Side-chain replacements in an antibody Fv against SoxS

The target is the Escherichia coli regulatory protein SoxS: SHQKIIQDLIAWIDEHIDQPLNIDVVAKKSGYSKWYLQRMFRTVTHQTLGDYIRQRRLLLAAVELRTTERPIFDIAMDLGYVSQQTFSRVFRRQFDRTPSDYRHRL

The starting Fv, numbered sequentially along each chain, is: VH: QVQLQQSGPRLVRPSQTLSLTCAISGDSITKSLILWSWIRQSPSRGLEWLGRTYYRSRWRNDYAVSVKSRITVNPDTSRNQFTLQLNSVTPEDTALYYCAREGLGIEGQYFDYWGQGTLVTVSS VL: QSALTQPASVSGSPGQSITISCTGTSSNIGRYNAVSWYQQHPDKAPKVLLYDVLKRASGVSSRFSGSKSGNTASLTISGLQAEDQADYHCSSAASPGKQVFGGGTKLTVL

Predicted starting complex, target first:
């Protein structure tokens, strides 16, 4: 079913989240066209593939904030953000806390 | 299924180096969001986390303060395994040693898979 | 060291509920919601039960639940069964990249 296909794809994405994952790579792995994959993904998950990947990479950042002492700037640059300010805004939108607050407070 | 298989000597003399290996099957040592740890257990100290290795843009290590001057944890990607080296051991290092995989939750990490354990005795 | 305090032993009868406490400080349990619990049967490696205070690991019965208040985390086992007899360990984040364990609790099922 579409549900099973998307659940398996999500598991694969999560295992490879720190690698380049654009729609071409994911579509090739799935065996479906990019358009059909996006439609199927949106129907099952109610979000785009791109948004899902962004959310999961911010989860990696959240874990890095709690497991390392790496500077927030370095974490942001590793995720491809042009500035720490941009990263902080996106992070806060998802976690309701700034990266600094997340690292140091509940 | 993820399995961690430990190997290494069970008897080590004082002042020598304790060396253990943890082989990983059903998972990859370079898997994102995963950390690879060593933990030991003794009657007097209970469970004690020793250190870890993991890949985040480069290989990284974190070590417990109590052993930081003596410990090294190294990955071996070609064999899909990681090692513990603990230098200058004393009888107080006698313990049951475990390797473990650390999974990542939203708030932190936890040890979701453990090796079978290796009892290492440090004695002259 | 043992920055987290657990009772040395707890006992209960089949069918009852029991709670094992894990008390730390404002620098570990009080600061982070990164508490995990492990079950260890004799001569076996520990097995994860809970993480992030209350989330059950895959395959873990809903009889196991967790909570936290202030500097104290709790593991509750409802409907106690004979196979629940084991040692139980709590763990918490203590600073970035560091983990601490409790001293362990021996659960006896009467």
């Amino acid at each position: 079913s579409h549900q099973k296909i998307i659940q398996d794809l999500i598991a694969w994405i999560d295992e490879h989240i720190d690698q380049p994952l654009n729609i071409d790579v994911v579509a090739k792995k799935s065996g479906y066209s990019k358009w059909y994959l996006q439609r199927m993904f949106r129907t099952v998950t109610h979000q785009t593939l791109g948004d899902y990947i962004r959310q999961r990479r911010l989860l990696l950042a959240a874990v890095e904030l709690r497991t390392t002492e790496r500077p927030i700037f370095d974490i942001a640059m590793d995720l491809g953000y042009v500035s720490q300010q941009t990263f902080s805004r996106v992070f806060r939108r998802q976690f309701d806390r700034t990266p600094s607050d997340y690292r140091h407070r509940l | 299924q993820v399995q961690l298989q430990q190997s290494g000597p069970r008897l080590v003399r004082p002042s020598q180096t304790l060396s253990l290996t943890c082989a990983i099957s059903g998972d990859s040592i370079t898997k994102s969001l995963i950390l690879w740890s060593w933990i030991r257990q003794s009657p007097s100290r209970g469970l004690e986390w020793l250190g870890r290795t993991y890949y985040r843009s480069r290989w990284r290590n974190d070590y417990a303060v109590s052993v930081k001057s003596r410990i090294t944890v190294n990955p071996d990607t070609s064999r899909n395994q990681f090692t513990l080296q603990l230098n200058s051991v004393t009888p107080e290092d006698t313990a049951l040693y475990y390797c473990a995989r650390e999974g990542l939750g939203i708030e932190g990490q936890y040890f979701d898979y453990w090796g079978q354990g290796t009892l290492v005795t440090v004695s002259s | 060291q043992s920055a987290l305090t657990q009772p040395a032993s707890v006992s209960g009868s089949p069918g009852q509920s029991i709670t094992i406490s894990c008390t730390g400080t404002s620098s570990n349990i009080g600061r982070y919601n990164a508490v995990s619990w492990y079950q260890q049967h004799p001569d076996k490696a520990p097995k994860v039960l809970l993480y992030d205070v209350l989330k059950r690991a895959s395959g873990v019965s809903s009889r196991f639940s967790g909570s936290k208040s202030g500097n104290t985390a709790s593991l509750t086992i409802s409907g106690l069964q004979a196979e629940d007899q084991a040692d139980y360990h709590c763990s918490s984040a203590a600073s970035p990249g560091k983990q601490v364990f409790g001293g362990g609790t021996k659960l006896t099922v009467l």

All structures here are predicted, and each binding outcome is computed from them rather than measured.

1. Problem: What does light-chain N33->I do to the starting design? Solution: Predicted affinity decreases. This CDR-L1 replacement trades a polar amide for a branched hydrocarbon. Neither version can be placed reliably on SoxS, so no contact explains the difference.

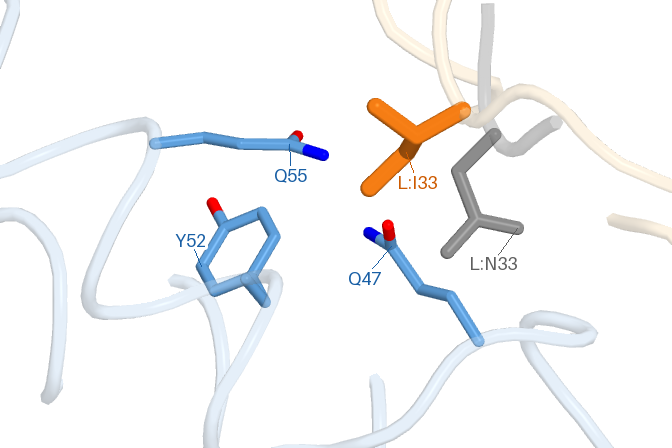
Light-chain N33->I near target Q47, Y52 and Q55, with the old binder overlaid on the new pose, the old side chain gray, the new one orange and target residues blue. These views use one predicted model apiece and draw its polar contacts as dashes; some don't hold up in repeat predictions, and the text doesn't count them.

2. Problem: How does heavy-chain L104->K, in CDR-H3, compare with the start? Solution: It is predicted to bind worse. A charged side chain replaces a hydrophobic one, which could be costly if the position needs to be buried, but both poses are too uncertain to tell.

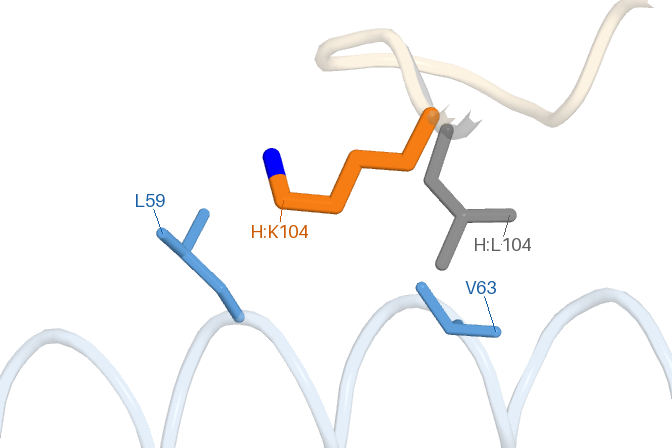
Heavy-chain L104->K, overlaid beside target L59 and V63.

3. Problem: What follows from pairing heavy-chain L35->A with light-chain G97->L? Solution: Predicted affinity decreases relative to the start. CDR-H1 loses bulk, while CDR-L3 gains bulk and gives up a flexible glycine. There is no dependable pose, and the two effects cannot be separated.

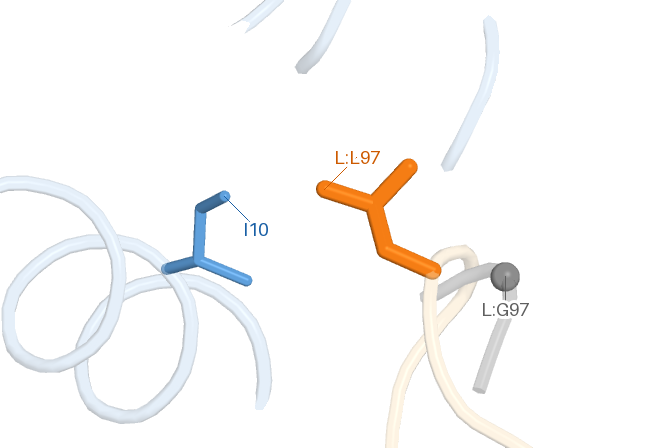
Light-chain G97->L, overlaid near target I10.

4. Problem: How do heavy-chain S32->Y and I106->F fare together? Solution: The design is predicted to bind worse than the start. These aromatic rings add potential packing surface to CDR-H1 and CDR-H3, yet the Fv still finds no well-defined position on SoxS.

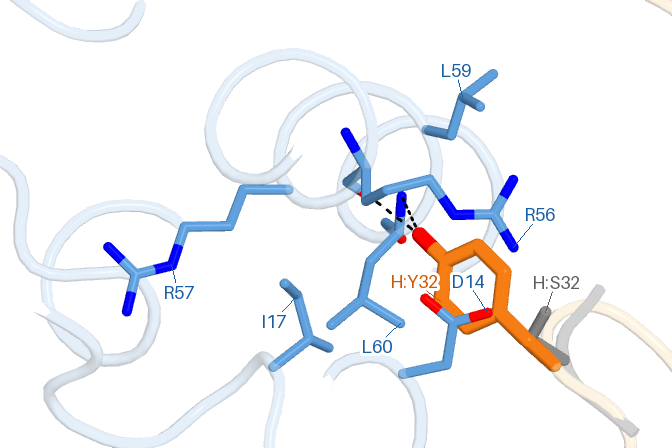
Heavy-chain S32->Y, overlaid among target D14, I17, R56, L59 and L60.

5. Problem: What is the effect of light-chain G97->E? Solution: Predicted affinity decreases. Glutamate adds negative charge to CDR-L3 and restricts its backbone, but without a trustworthy pose the cause stays open.

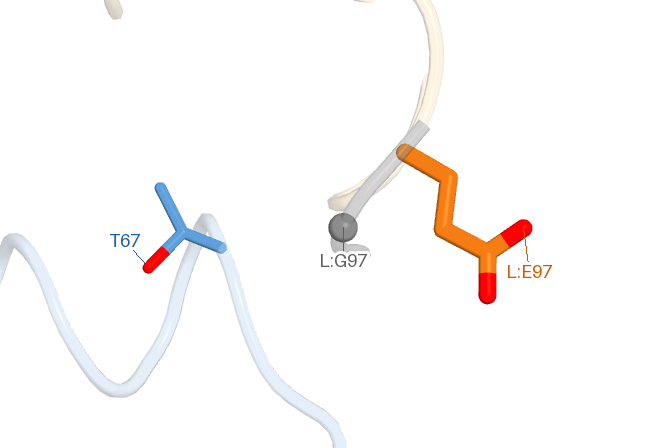
Light-chain G97->E beside target T67.

6. Problem: What happens with heavy-chain E107->W and light-chain R31->Y? Solution: The pair is predicted to bind worse than the start. CDR-H3 and CDR-L1 each exchange a charge for an aromatic ring, and the complex remains too uncertain to interpret.

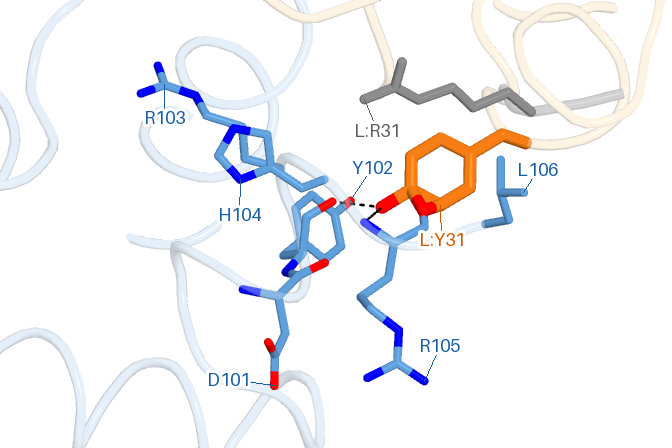
Light-chain R31->Y beside target residues D101 through L106.

7. Problem: How does the starting design respond to heavy-chain I106->L? Solution: Its predicted affinity decreases. This CDR-H3 replacement only moves a branch in the side chain, and there are no reliable contacts to account for the result. The start remains the best design so far.

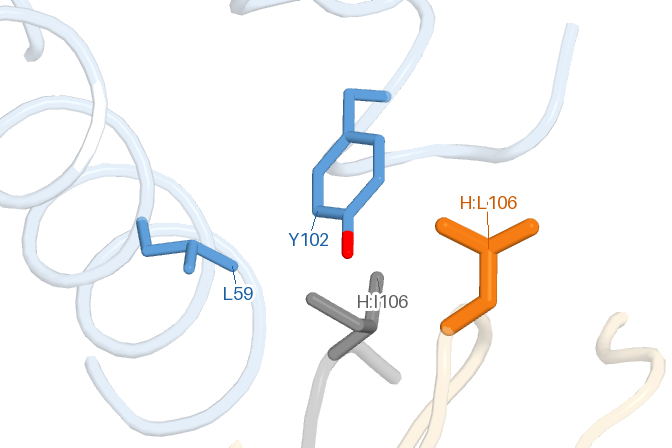
Heavy-chain I106->L with target L59 and Y102.

8. Problem: What does heavy-chain L35->F do in CDR-H1? Solution: Predicted affinity increases. Where the leucine version has no clear placement, the Fv now takes a defined pose, with the phenylalanine resting against target T67 and T68. A flat ring plausibly covers these threonines better than a smaller aliphatic side chain can. This becomes the best design so far.

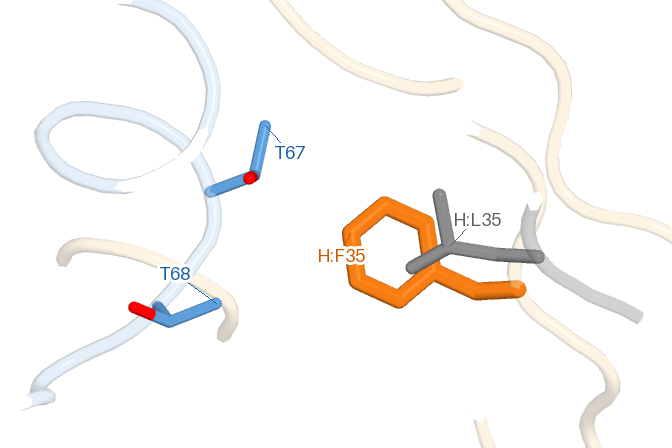
Heavy-chain L35->F with target T67 and T68.

9. Problem: With heavy-chain F35 in place, what does heavy-chain I106->L do? Solution: Predicted affinity is about unchanged. The isoleucine has no consistent partner, and the leucine only grazes target Y102. Heavy-chain R56 gains a salt bridge to target D18, while the light chain loses contacts with target R105 and E69, so the changes may offset each other. The replacement is not kept.

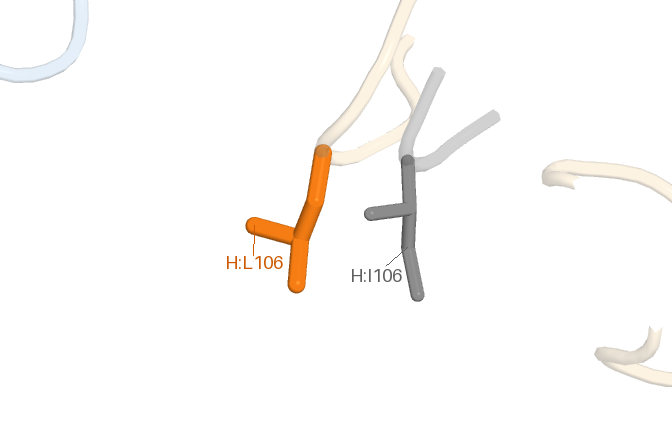
Heavy-chain I106->L, with no target residue near enough to draw.

10. Problem: What if heavy-chain R60->Y accompanies heavy-chain I106->L? Solution: The design is predicted to bind better. In CDR-H2, the arginine forms a salt bridge with target D78 but lies against the like-charged target R70. Tyrosine keeps that packing without the repulsion and hydrogen-bonds to target R70 and D74. Heavy-chain Y54 and R56 also close in on target R70, and heavy-chain S57 bonds to target D78. The leucine merely brushes target V63 and makes little difference alone in design 9, so the tyrosine is the likelier cause. Both replacements carry forward.

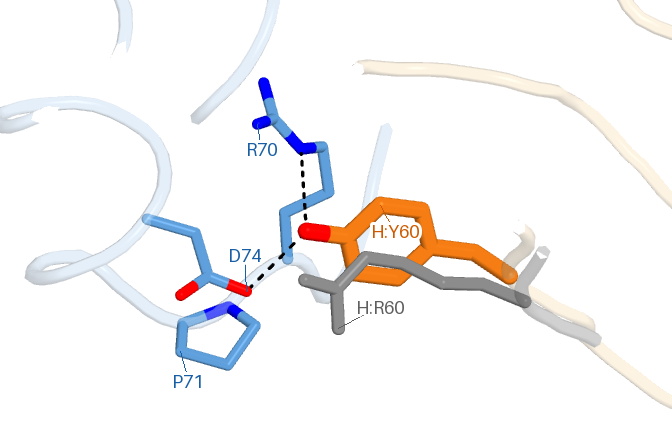
Heavy-chain R60->Y, overlaid beside target R70, P71 and D74.

11. Problem: How do light-chain P96->L and K98->Y, both in CDR-L3, compare with the best design so far? Solution: Predicted affinity stays about level. Leucine retains the proline's contact with target R103 and also reaches target E69. Tyrosine gives up the lysine's salt bridge to that glutamate and hardly meets it. Added packing may balance the lost charge pair, and neither replacement is retained.

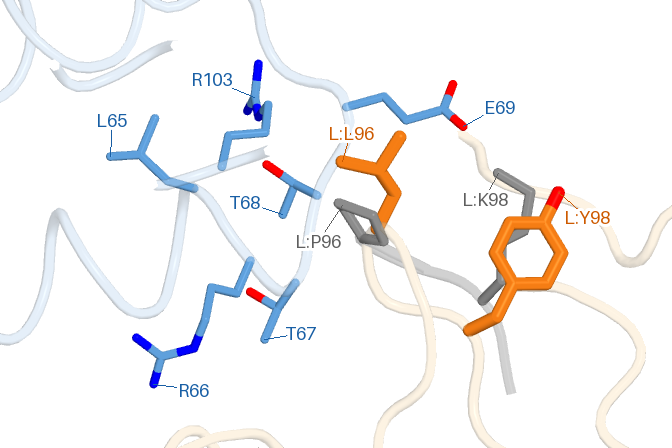
Light-chain P96->L and K98->Y with target L65 through E69 and R103.

12. Problem: What comes of heavy-chain R58->S together with light-chain K98->I? Solution: The design is predicted to bind about as well. The original side chains, in CDR-H2 and CDR-L3, form salt bridges with target D74 and E69 respectively, whereas neither new one holds a contact. These bridges appear dispensable, perhaps because pairing charges barely repays the cost of removing their water. The best design so far is unchanged.

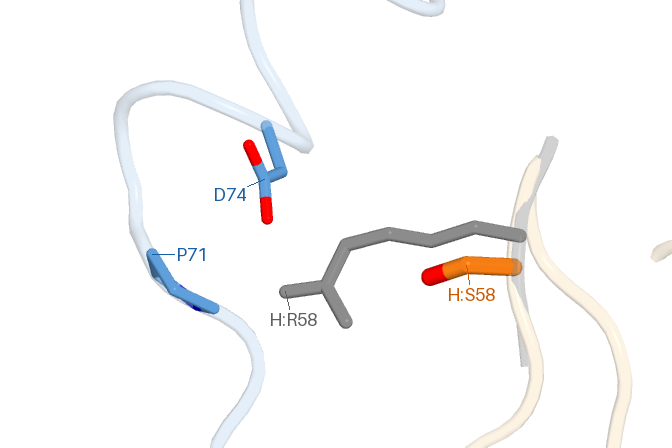
Heavy-chain R58->S near target P71 and D74.

13. Problem: What does heavy-chain E107->G do in CDR-H3? Solution: Predicted affinity hardly moves. The glutamate's salt bridge to target R66 disappears, leaving a glycine that just skims target T67. New contacts elsewhere, including heavy-chain Y60 against target D74, may compensate, or the bridge may contribute little. The glutamate stays.

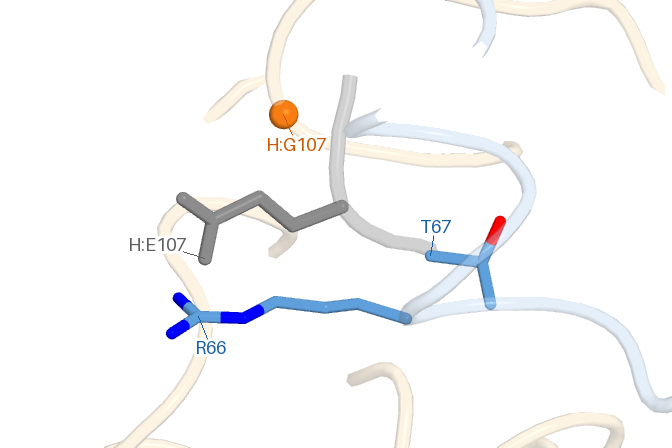
Heavy-chain E107->G with target R66 and T67.

14. Problem: How does heavy-chain F35->H fare? Solution: It is predicted to bind about the same. Phenylalanine lies against target T68, while histidine makes only light contact with target T67 and T68, and heavy-chain R52 loses its hydrogen bond to the target T67 backbone. Together with design 8, this suggests that a flat ring suits the position even when it is polar. Phenylalanine is retained.

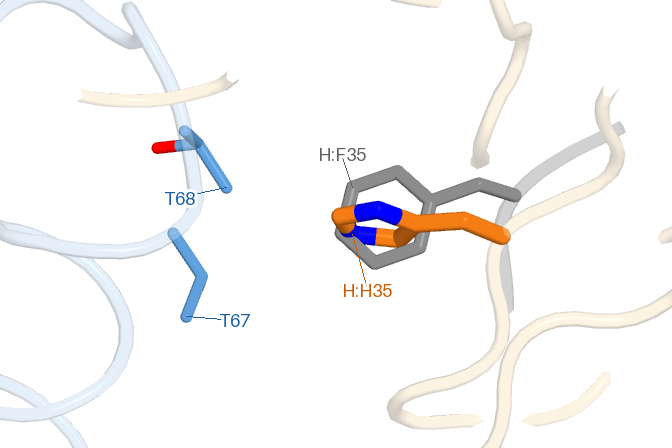
Heavy-chain F35->H beside target T67 and T68.

15. Problem: What is the result of heavy-chain G105->T with light-chain G97->S? Solution: Predicted affinity increases. In CDR-H3, the glycine grazes target V63 and T67, and the threonine only V63. In CDR-L3, a backbone hydrogen bond to target T67 gives way to a faint contact with target E69, and light-chain K98 loses its salt bridge. Heavy-chain L106 does gain packing against target L59, but the new side chains' own contacts explain little. Replacing glycines may steady the loops, though neither change is tested alone. Both enter the best design so far.

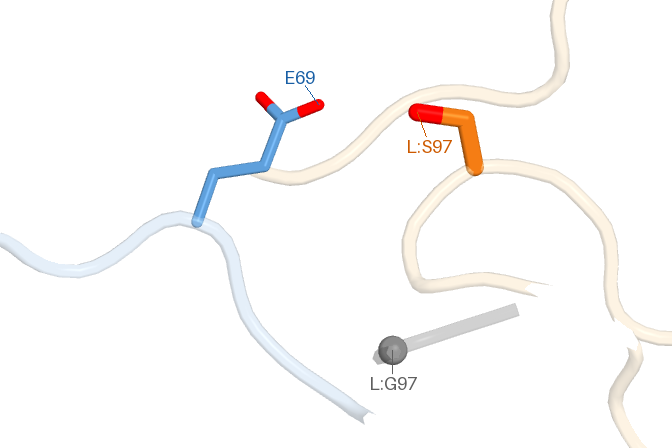
Light-chain G97->S, overlaid near target E69.

16. Problem: What happens when heavy-chain R56->E reverses a charge in CDR-H2? Solution: Predicted affinity decreases sharply. The arginine forms a salt bridge with target E64 and lies against target R70 despite their like charges. With glutamate, the Fv no longer has a reliable pose. A likely reason is that attraction to target E64 turns into repulsion, outweighing any benefit near target R70. The arginine stays.

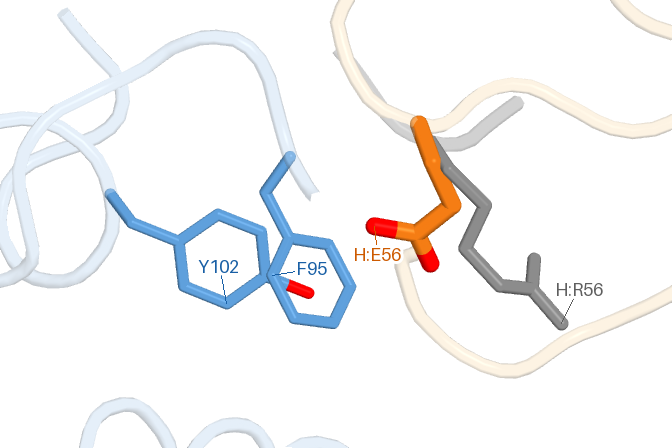
Heavy-chain R56->E, overlaid near target F95 and Y102.

17. Problem: What does light-chain P96->Q do in CDR-L3? Solution: The design is predicted to bind better. Proline rests against target E69, whereas glutamine has no lasting contact, so the benefit seems indirect. Light-chain K98 now packs against target T68 and E69, and light-chain S27 gains a backbone hydrogen bond with target R105. Removing proline may let the loop seat its lysine better, an option absent from design 11, which replaces that lysine too. The glutamine is kept.

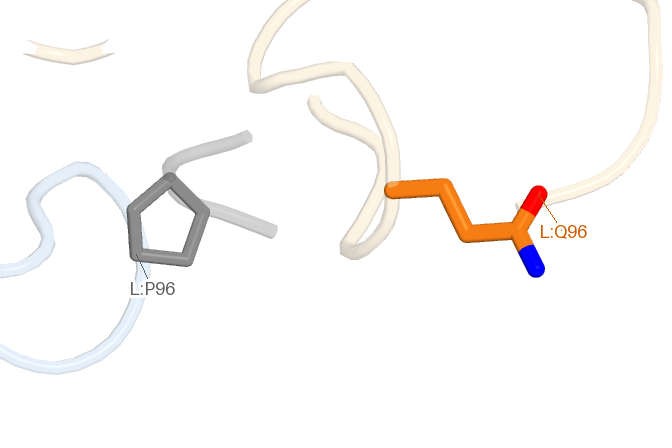
Light-chain P96->Q in overlay, with no target residue close enough to show.

18. Problem: How does heavy-chain E107->Q compare with the best design so far? Solution: Predicted affinity is essentially the same. Glutamate and glutamine both make a backbone hydrogen bond with target R66, and the light chain trades a bond to target R105 for packing against target L106. As in design 13, the negative charge seems unnecessary. The replacement is not carried forward.

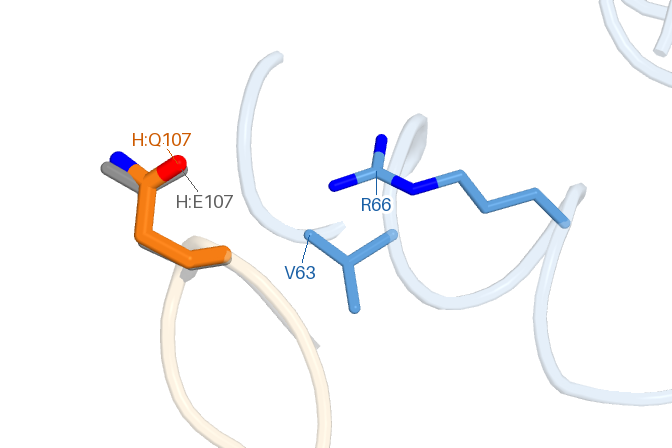
Heavy-chain E107->Q with target V63 and R66.

19. Problem: What follows from heavy-chain R52->L and T105->F together? Solution: The design is predicted to bind far worse. In CDR-H2, leucine cannot make the arginine's hydrogen bond to the target T67 backbone and finds no other partner. In CDR-H3, threonine skims target V63, and the much larger phenylalanine adds only a glancing contact with target R66. The pose shifts, pulling heavy-chain Y54 off target R70 and breaking the bridge from heavy-chain R58 to target D74. Either replacement could be responsible, and since design 14 tolerates losing the same hydrogen bond, that loss alone is an unlikely explanation. Neither is kept.

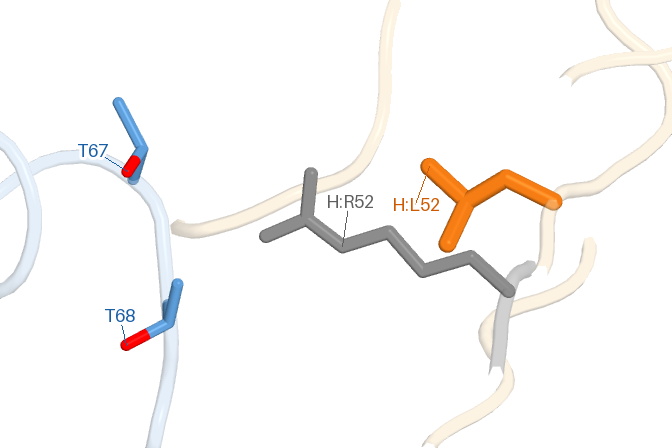
Heavy-chain R52->L near target T67 and T68.

The best design overall is design 17, which carries heavy-chain L35->F, R60->Y, G105->T and I106->L with light-chain P96->Q and G97->S. It is predicted to bind far better than the start, and its interface is modelled with moderate confidence.

Its sequence is: VH: QVQLQQSGPRLVRPSQTLSLTCAISGDSITKSLIFWSWIRQSPSRGLEWLGRTYYRSRWYNDYAVSVKSRITVNPDTSRNQFTLQLNSVTPEDTALYYCAREGLTLEGQYFDYWGQGTLVTVSS VL: QSALTQPASVSGSPGQSITISCTGTSSNIGRYNAVSWYQQHPDKAPKVLLYDVLKRASGVSSRFSGSKSGNTASLTISGLQAEDQADYHCSSAASQSKQVFGGGTKLTVL

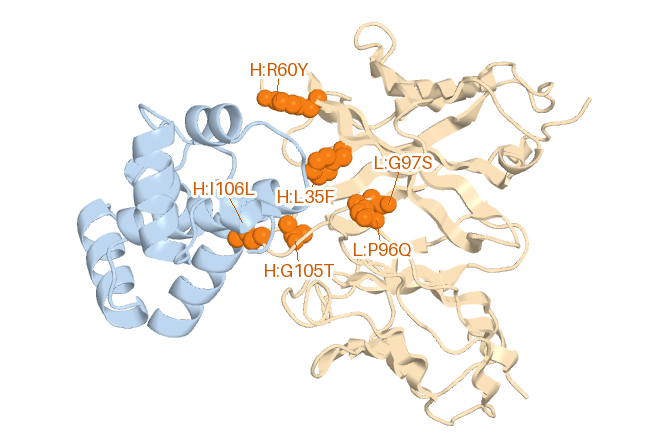
The final complex, with SoxS pale blue, the Fv pale orange and the side chains that differ from the start as orange spheres.

Against SoxS, the predictions favor a binder that grips the target loop from T67 to R70 and the acidic residues on either side. They prefer a flat ring at heavy-chain position 35, against target T68, and a neutral, hydrogen-bonding aromatic at heavy-chain position 60, beside target R70 and D74. Arginine suits heavy-chain position 56, where it pairs with target E64. Heavy-chain R52, Y54 and S57 complete this patch in the model.

Nearby, heavy-chain L33, L104 and L106 lay hydrophobic side chains over the helical surface around target L59, L60 and V63. The predictions also favor heavy-chain T105 together with light-chain S97, and glutamine at light-chain position 96, probably for their effects on loop shape. The salt bridges from heavy-chain R58, heavy-chain E107 and light-chain K98 appear optional where tested. The changes most clearly disfavored are an acid at heavy-chain position 56 and the combination of leucine at heavy-chain position 52 with a bulky ring at heavy-chain position 105.